Fitting a minibinder to the helices of a sigma factor

A helical surface that mixes greasy side chains with charged and polar ones poses a double problem: a partner must cover the hydrocarbon without stranding the groups that need water or hydrogen bonds. Here the surface belonged to a sigma-70 family RNA polymerase sigma factor from a Bacteroidales bacterium, and the partner was a 63-residue minibinder.

Target sequence: MIKTEIYKLSDEELITLVVKNHPHAMSCIVDRYKGMVFTLSFRILKNQLDAEEAAQDSFIKAFNSISSFRFDCKFSTWLYRICYNNAVSKSRGFKPIQIDVDTKYDLQVDSANALDSLSAKDRAKFLNKAMESLESEESALLTLYYVDGESVSDISSITNLSESNVKVKLHRARKHLYSLLNVLLKEEVSMLL

Starting binder: MSKKESERELKKRQFEAKSSFLKSQIEKAKKEGKNYTPLLIRLRFTYFEYYDVYINGYSFFRI

Predicted structure:
């Protein structure tokens, strides 16, 4: 296989090469998934340096066990399960602030219109701030579903939650995110006035 | 030279030094028949942290 064309290979083809100790195939898998693995780690750990370390640890763990991958699910699902478990384990090693049910679920509709009037850069800024205010599990579920496009079934496998539990938690997470966006947008408008 | 410009130059030098060091360590590990996978992963994340995060301002929501 020619080095410059390896980035066009499917995950299945790349994994076969990694098992045969092909160094460029390892780099390709890391480059393909580094953004999402980092993002998922960050949503759980809420600290950039911790997320960077956890993301690297997740790839080390994945490659150490890659010969065990049986192609009975998507590689992304398998990798994200390792990433999710690793990040959750690291969060339990710290003394995180526990956030229970948030009474801010009462959403105001006006934030949707104000959000649409913002530039793409400003929308991303407010979305990132709102995601950081969510509980780690909620932020991780939204990231898996909306950013990477994982199915409810795949998310169930990644998180070890039932499919019905994933559906319920995603619904509540969406409402909570929208409520936080509404608060953040009202605060920004208030400061301008 | 502004403080902001000096900080960017320092970040660039740090990135270049770290990536060059990791590349040399990977080549050494290859010659010695040692496992270089952790070093390779660290190198790929050194590039990500500098180019995607620092230079381009990585966005968790693409658009």
């Amino acid at each position: 296989m020619i080095k410059t064309e390896i980035y066009k290979l499917s995950d299945e083809e790349l994994i076969t090469l990694v098992v045969k100790n092909h160094p460029h195939a390892m780099s390709c898998i890391v480059d393909r998934y580094k953004g999402m693995v980092f993002t998922l780690s960050f949503r759980i750990l809420k600290n950039q340096l911790d997320a960077e370390e956890a993301a690297q640890d997740s790839f080390i763990k994945a490659f150490n066990s890659i010969s065990s991958f049986r192609f009975d699910c998507k590689f992304s699902t398998w990798l994200y399960r390792i990433c999710y478990n690793n990040a959750v384990s690291k969060s339990r090693g710290f003394k995180p602030i526990q956030i229970d049910v948030d009474t801010k679920y009462d959403l105001q509709v006006d934030s949707a219109n104000a959000l649409d009037s913002l530039s793409a850069k400003d929308r991303a800024k407010f979305l990132n701030k709102a995601m950081e205010s969510l509980e780690s599990e909620e932020s991780a579920l939204l990231t898996l579903y909306y950013v990477d496009g994982e199915s409810v079934s795949d998310i169930s496998s990644i998180t070890n939650l039932s499919e019905s539990n994933v559906k319920v938690k995603l619904h509540r997470a969406r409402k909570h995110l929208y409520s936080l966006l509404n608060v953040l947008l009202k605060e920004e408008v208030s400061m301008l006035l | 030279m502004s403080k902001k410009e000096s900080e960017r130059e320092l970040k660039k030098r740090q990135f270049e030094a770290k990536s060059s060091f990791l590349k040399s360590q990977i080549e050494k590990a290859k010659k010695e028949g040692k496992n270089y996978t952790p070093l390779l992963i660290r190198l790929r994340f050194t590039y990500f942290e500098y180019y995607d995060v620092y230079i381009n301002g990585y966005s968790f929501f693409r658009i």

All structures and binding outcomes described here were computed, not measured. The binder met the target through its second helix and the loop after it. Each trial mutated the working design, the best so far, and was compared with it.

The first trial was I41K/F48L/E49D/F61L. On the helix, I41 had packed against target Q56, F59, I60 and F63, F48 against target K34, G35 and F38, and E49 beside target E52. In the loop, F61 had touched target L127, N128, M131 and V147. The variant was predicted to bind far more weakly and could not be placed reliably. Burying lysine among hydrophobic residues was a plausible cause, though not isolated.

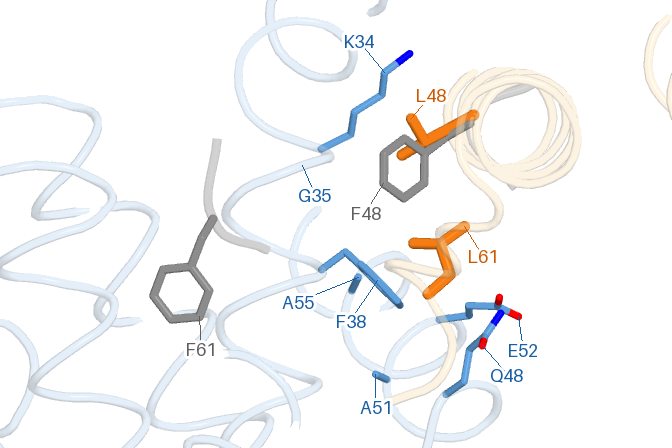
F61L and F48L near target K34, G35 and F38, with old side chains gray, new ones orange and target residues blue. These views use one predicted model apiece and draw its polar contacts as dashes; the text counts only contacts that most of the models share.

R44Y/F45Y changed adjacent helix residues. R44 had touched target V30 and formed a salt bridge with D31, while F45 had contacted target V30, K34, A55, Q56 and F59. The pair was predicted to impair binding severely, leaving no dependable pose. The lost charge or an awkwardly buried hydroxyl could have been responsible.

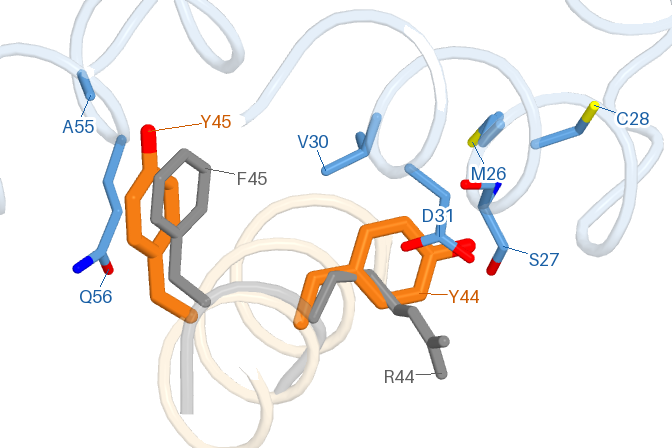
F45Y and R44Y near target V30, D31, A55 and Q56.

T37F/R44W replaced the same arginine and a helix threonine resting on target M26 and F63. Much weaker binding was predicted, with the position uncertain. Both rings added bulk, and tryptophan could not supply the salt bridge.

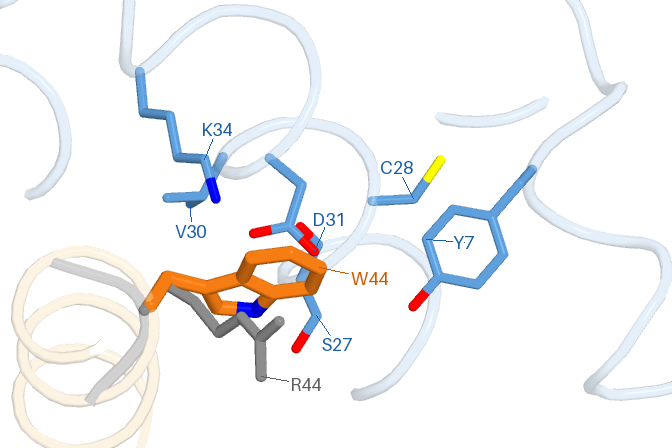
R44W near target S27, V30 and D31.

F48H altered only the ring lying over target K34, G35 and F38. It was predicted to impair binding greatly. Histidine retained just K34, and binder Y58 lost its hold on target G35. A smaller, more polar ring probably covered this patch poorly, particularly where glycine left the backbone exposed.

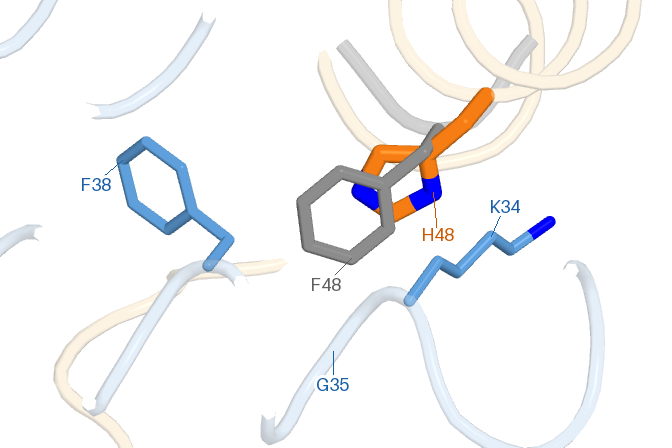
F48H with target K34, G35 and F38.

R44Q/Y58E changed the partner of target D31 and a loop tyrosine that had packed on target G35 and F38, hydrogen-bonding to the G35 backbone and T39. This design was predicted to bind much more weakly. Glutamine still hydrogen-bonded to D31, but glutamate found no stable contact, and the binder shifted. Losing the charge pair, the ring or both may have loosened it.

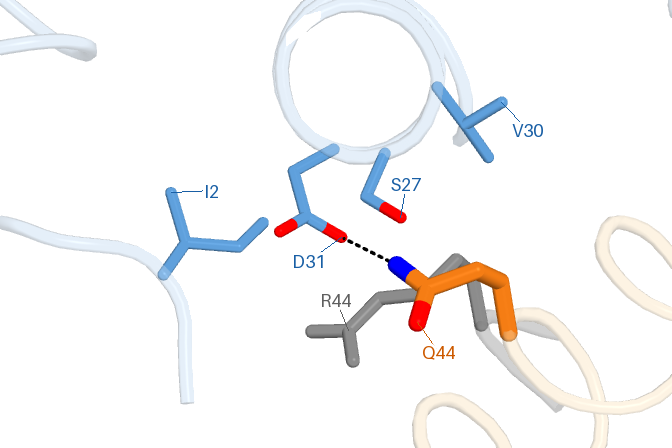
R44Q with target S27, V30 and D31.

In T37F/R42L/F60Q/I63F, T37 had met target M26 and F63, while R42 and I63 had only grazed target Q56 and A120, respectively. Loop residue F60 had spread across target F38, T39, F42, R43 and N128. A large loss of binding was predicted, and no trustworthy pose emerged. Glutamine seemed ill suited to the aromatic patch, but any of the mutations could have contributed.

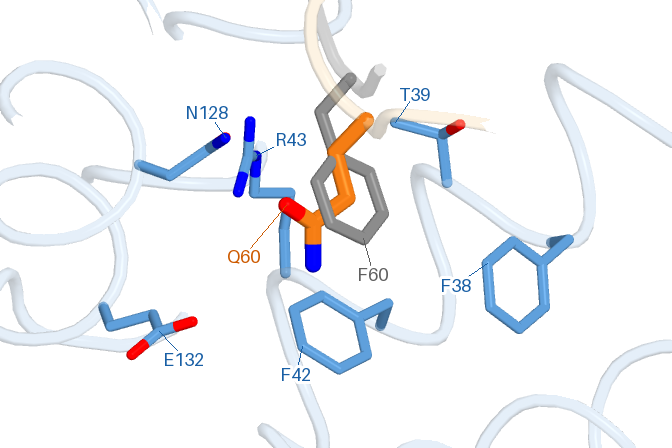
F60Q with target F38, T39, F42 and R43.

S59V/F61N changed a loop serine that brushed target A124 and the phenylalanine against target L127, N128, M131 and V147. It was predicted to impair binding. Neither replacement kept a steady contact, and the binder moved, suggesting that a small amide could not anchor the loop on this largely hydrophobic surface.

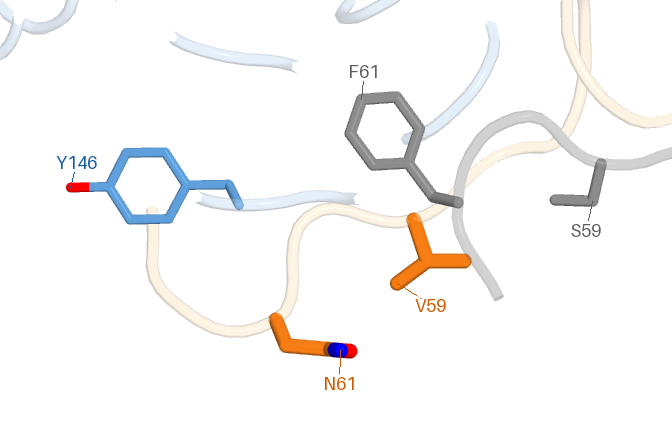
F61N and S59V with target Y146.

F48L/S59D/F60D/F61Y replaced that serine and the phenylalanines facing target G35, F42 and L127, respectively. The variant was predicted to bind far more weakly, with no credible placement. Aspartate facing the target's aromatic rings was one likely liability among several.

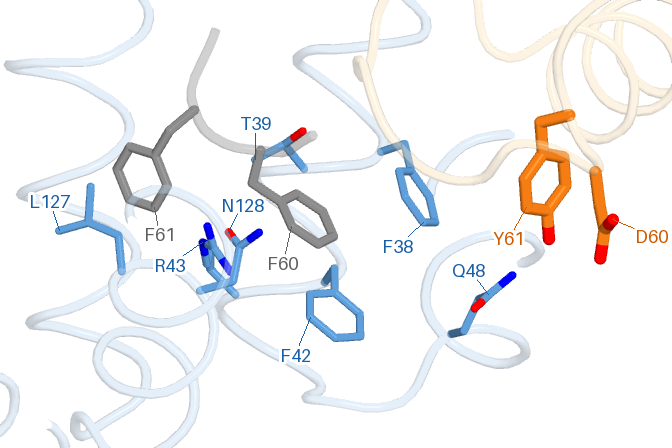
F61Y and F60D near target F38, F42 and L127.

P38D/F48E/E49D/Y58A changed a helix proline touching target I60, the glutamate beside target E52, and both rings over target G35. The predicted impairment was again severe, and the pose unresolved. Exchanging nonpolar cover for carboxylates, which are costly to strip of water, probably contributed.

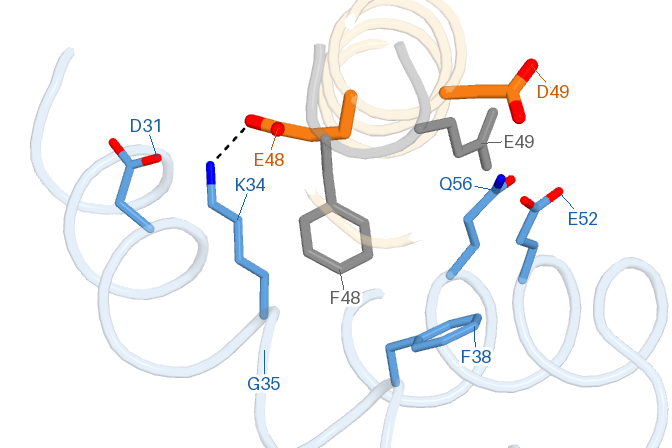
F48E and E49D with target K34, G35, F38 and E52.

Y58R alone replaced the tyrosine at target G35, F38 and T39. It was predicted to impair binding sharply. Arginine made no lasting contact, and binder F60 lost target F42, R43 and N128. The ring therefore seemed to help seat the surrounding loop.

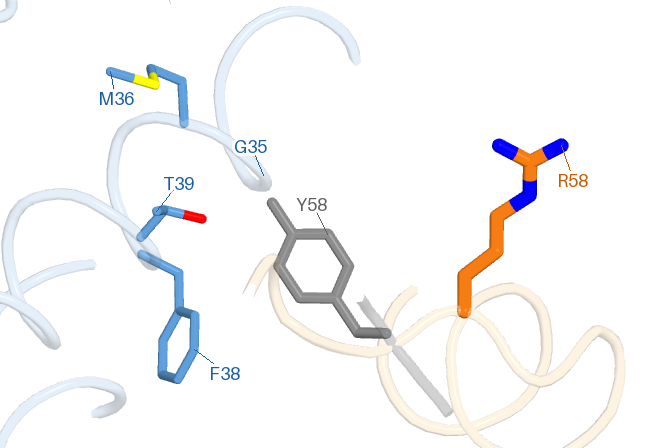
Y58R with target G35, F38 and T39.

R44W/E49I/I55L/F60L changed the residues facing target D31, E52 and F42, plus helix residue I55, which had no steady contact. Far weaker binding was predicted. L60 still touched target F38, T39 and F42, but the binder was displaced, with W44 against target S111, L115 and their neighbors. Removing the salt bridge may have helped dislodge the helix.

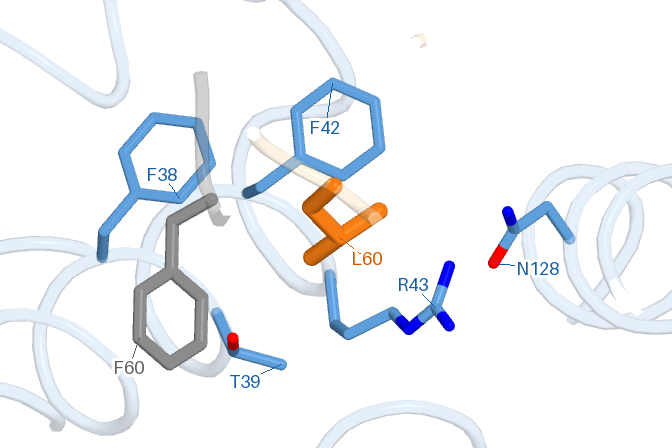
F60L with target F38, T39 and F42.

E49Y/F61I replaced the glutamate close to target E52 and the ring against target L127, N128, M131 and V147. It was predicted to improve binding and became the working design. Tyrosine packed on target F38, Q48 and E52 and hydrogen-bonded to the E52 backbone, whereas isoleucine kept only L127. Trading charge repulsion for packing was the likelier source of the gain, although the mutations were not separated.

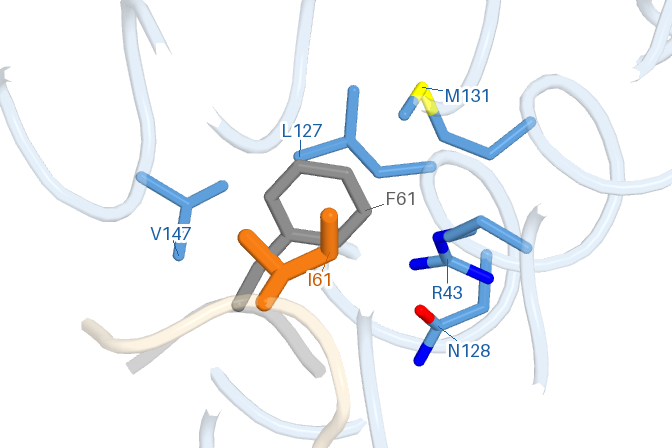
F61I with target L127, N128, M131 and V147.

I41K/F48M changed the isoleucine against target Q56, F59, I60 and F63 and the ring over target G35. The variant was predicted to bind much more weakly and lacked a reliable pose. A buried charge, or a flexible chain replacing a flat ring, could explain this.

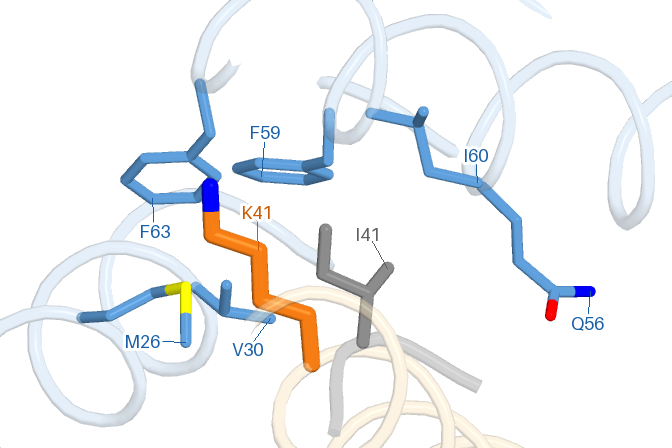
I41K near target F59, I60 and F63.

Y58F/S59D/I61L/I63A reworked the loop. Y58 had contacted target G35, F38 and T39, S59 had skimmed target A124 and N128, I61 had touched target L127, and I63 target A124. This combination was predicted to bind more tightly and was carried forward. F58 kept G35 and F38 without the hydrogen bonds, and D59 made no steady contact. L61 reached target A124, L127 and N128, while A63 settled on target G35, M36 and T39. The loop apparently fitted better, though no single mutation could be credited.

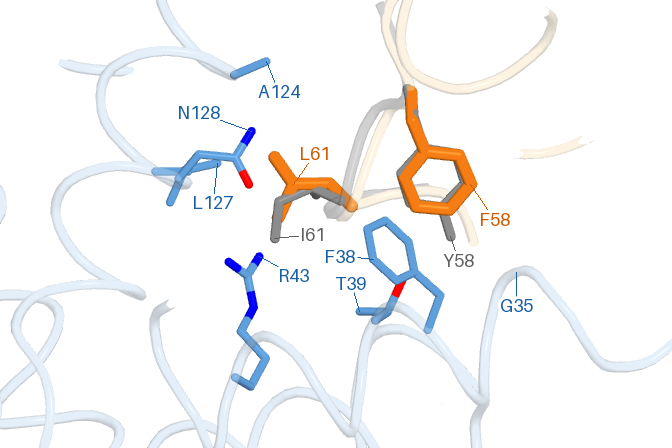
I61L and Y58F with target G35, F38, A124 and L127.

F45I/F60P replaced the helix ring contacting target V30, K34, A55, Q56 and F59 and the loop ring on target F38, T39 and F42. Predicted binding was essentially unchanged, so the working design stood. I45 kept V30, Q56 and F59, while P60 touched only T39. Binder K18 gained a salt bridge with target E52, so gains and losses may have cancelled.

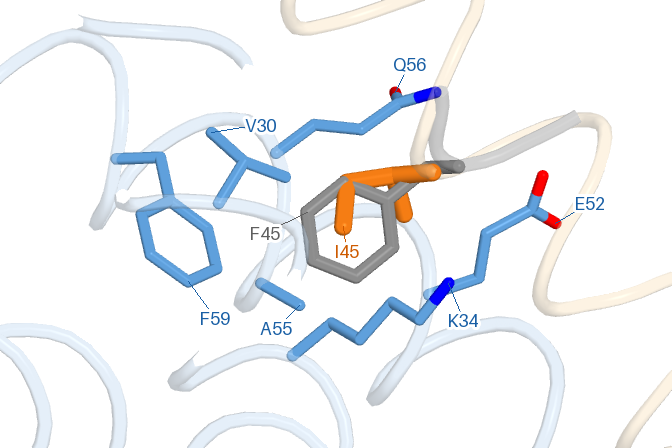
F45I with target V30, Q56 and F59.

F45I was then tried alone, replacing the same helix ring while retaining F60. It was predicted to improve binding and was kept. Isoleucine again touched target V30, Q56 and F59, the K18 salt bridge reappeared, and binder R42 gained packing and a backbone hydrogen bond with target Q56. The smaller side chain may have let the helix settle more favorably. The comparison also implied that F60P had offset this benefit.

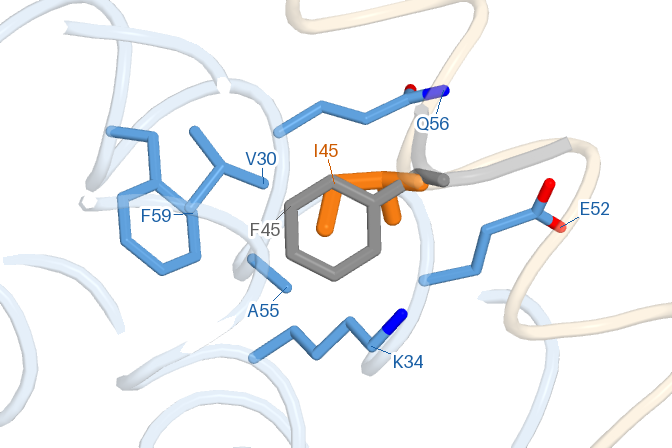
F45I with target V30, K34, Q56 and F59.

The best design overall carried F45I/E49Y/Y58F/S59D/F61L/I63A. It had a confidently modelled interface and was predicted to bind far more tightly than the starting binder.

Final binder: MSKKESERELKKRQFEAKSSFLKSQIEKAKKEGKNYTPLLIRLRITYFYYYDVYINGFDFLRA

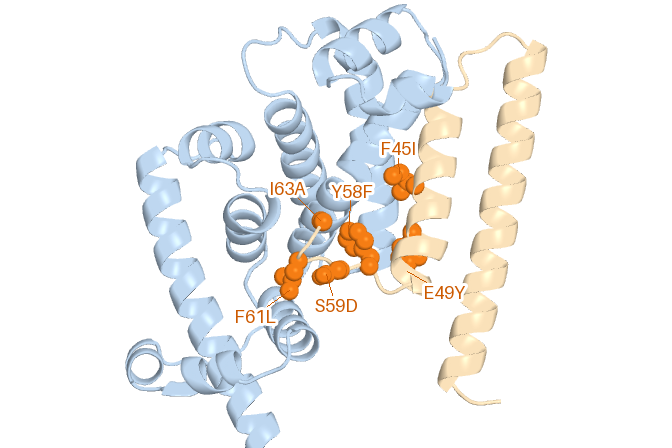
The final complex, with the target pale blue, the binder pale orange and the mutated side chains as orange spheres.

The predictions favored a hydrophobic center with matched charges at its rim. On the binder helix, that meant isoleucines at 41 and 45 against target V30 and F59, phenylalanine at 48 over target K34 and F38, and tyrosine at 49 beside target E52. Binder R44, R42 and K18 paired with target D31, D57 and E52, respectively. In the loop, the favored arrangement had an aromatic ring at 58 over target G35, with its hydroxyl dispensable, phenylalanine at 60 against target F38 and F42, leucine at 61 by target L127, and a small residue at 63.

The substitutions to avoid, on these predictions, were histidine at binder position 48 and arginine at 58. Evidence from combined mutations also argued against removing R44, putting charge at 41, or placing small polar side chains at 60 and 61.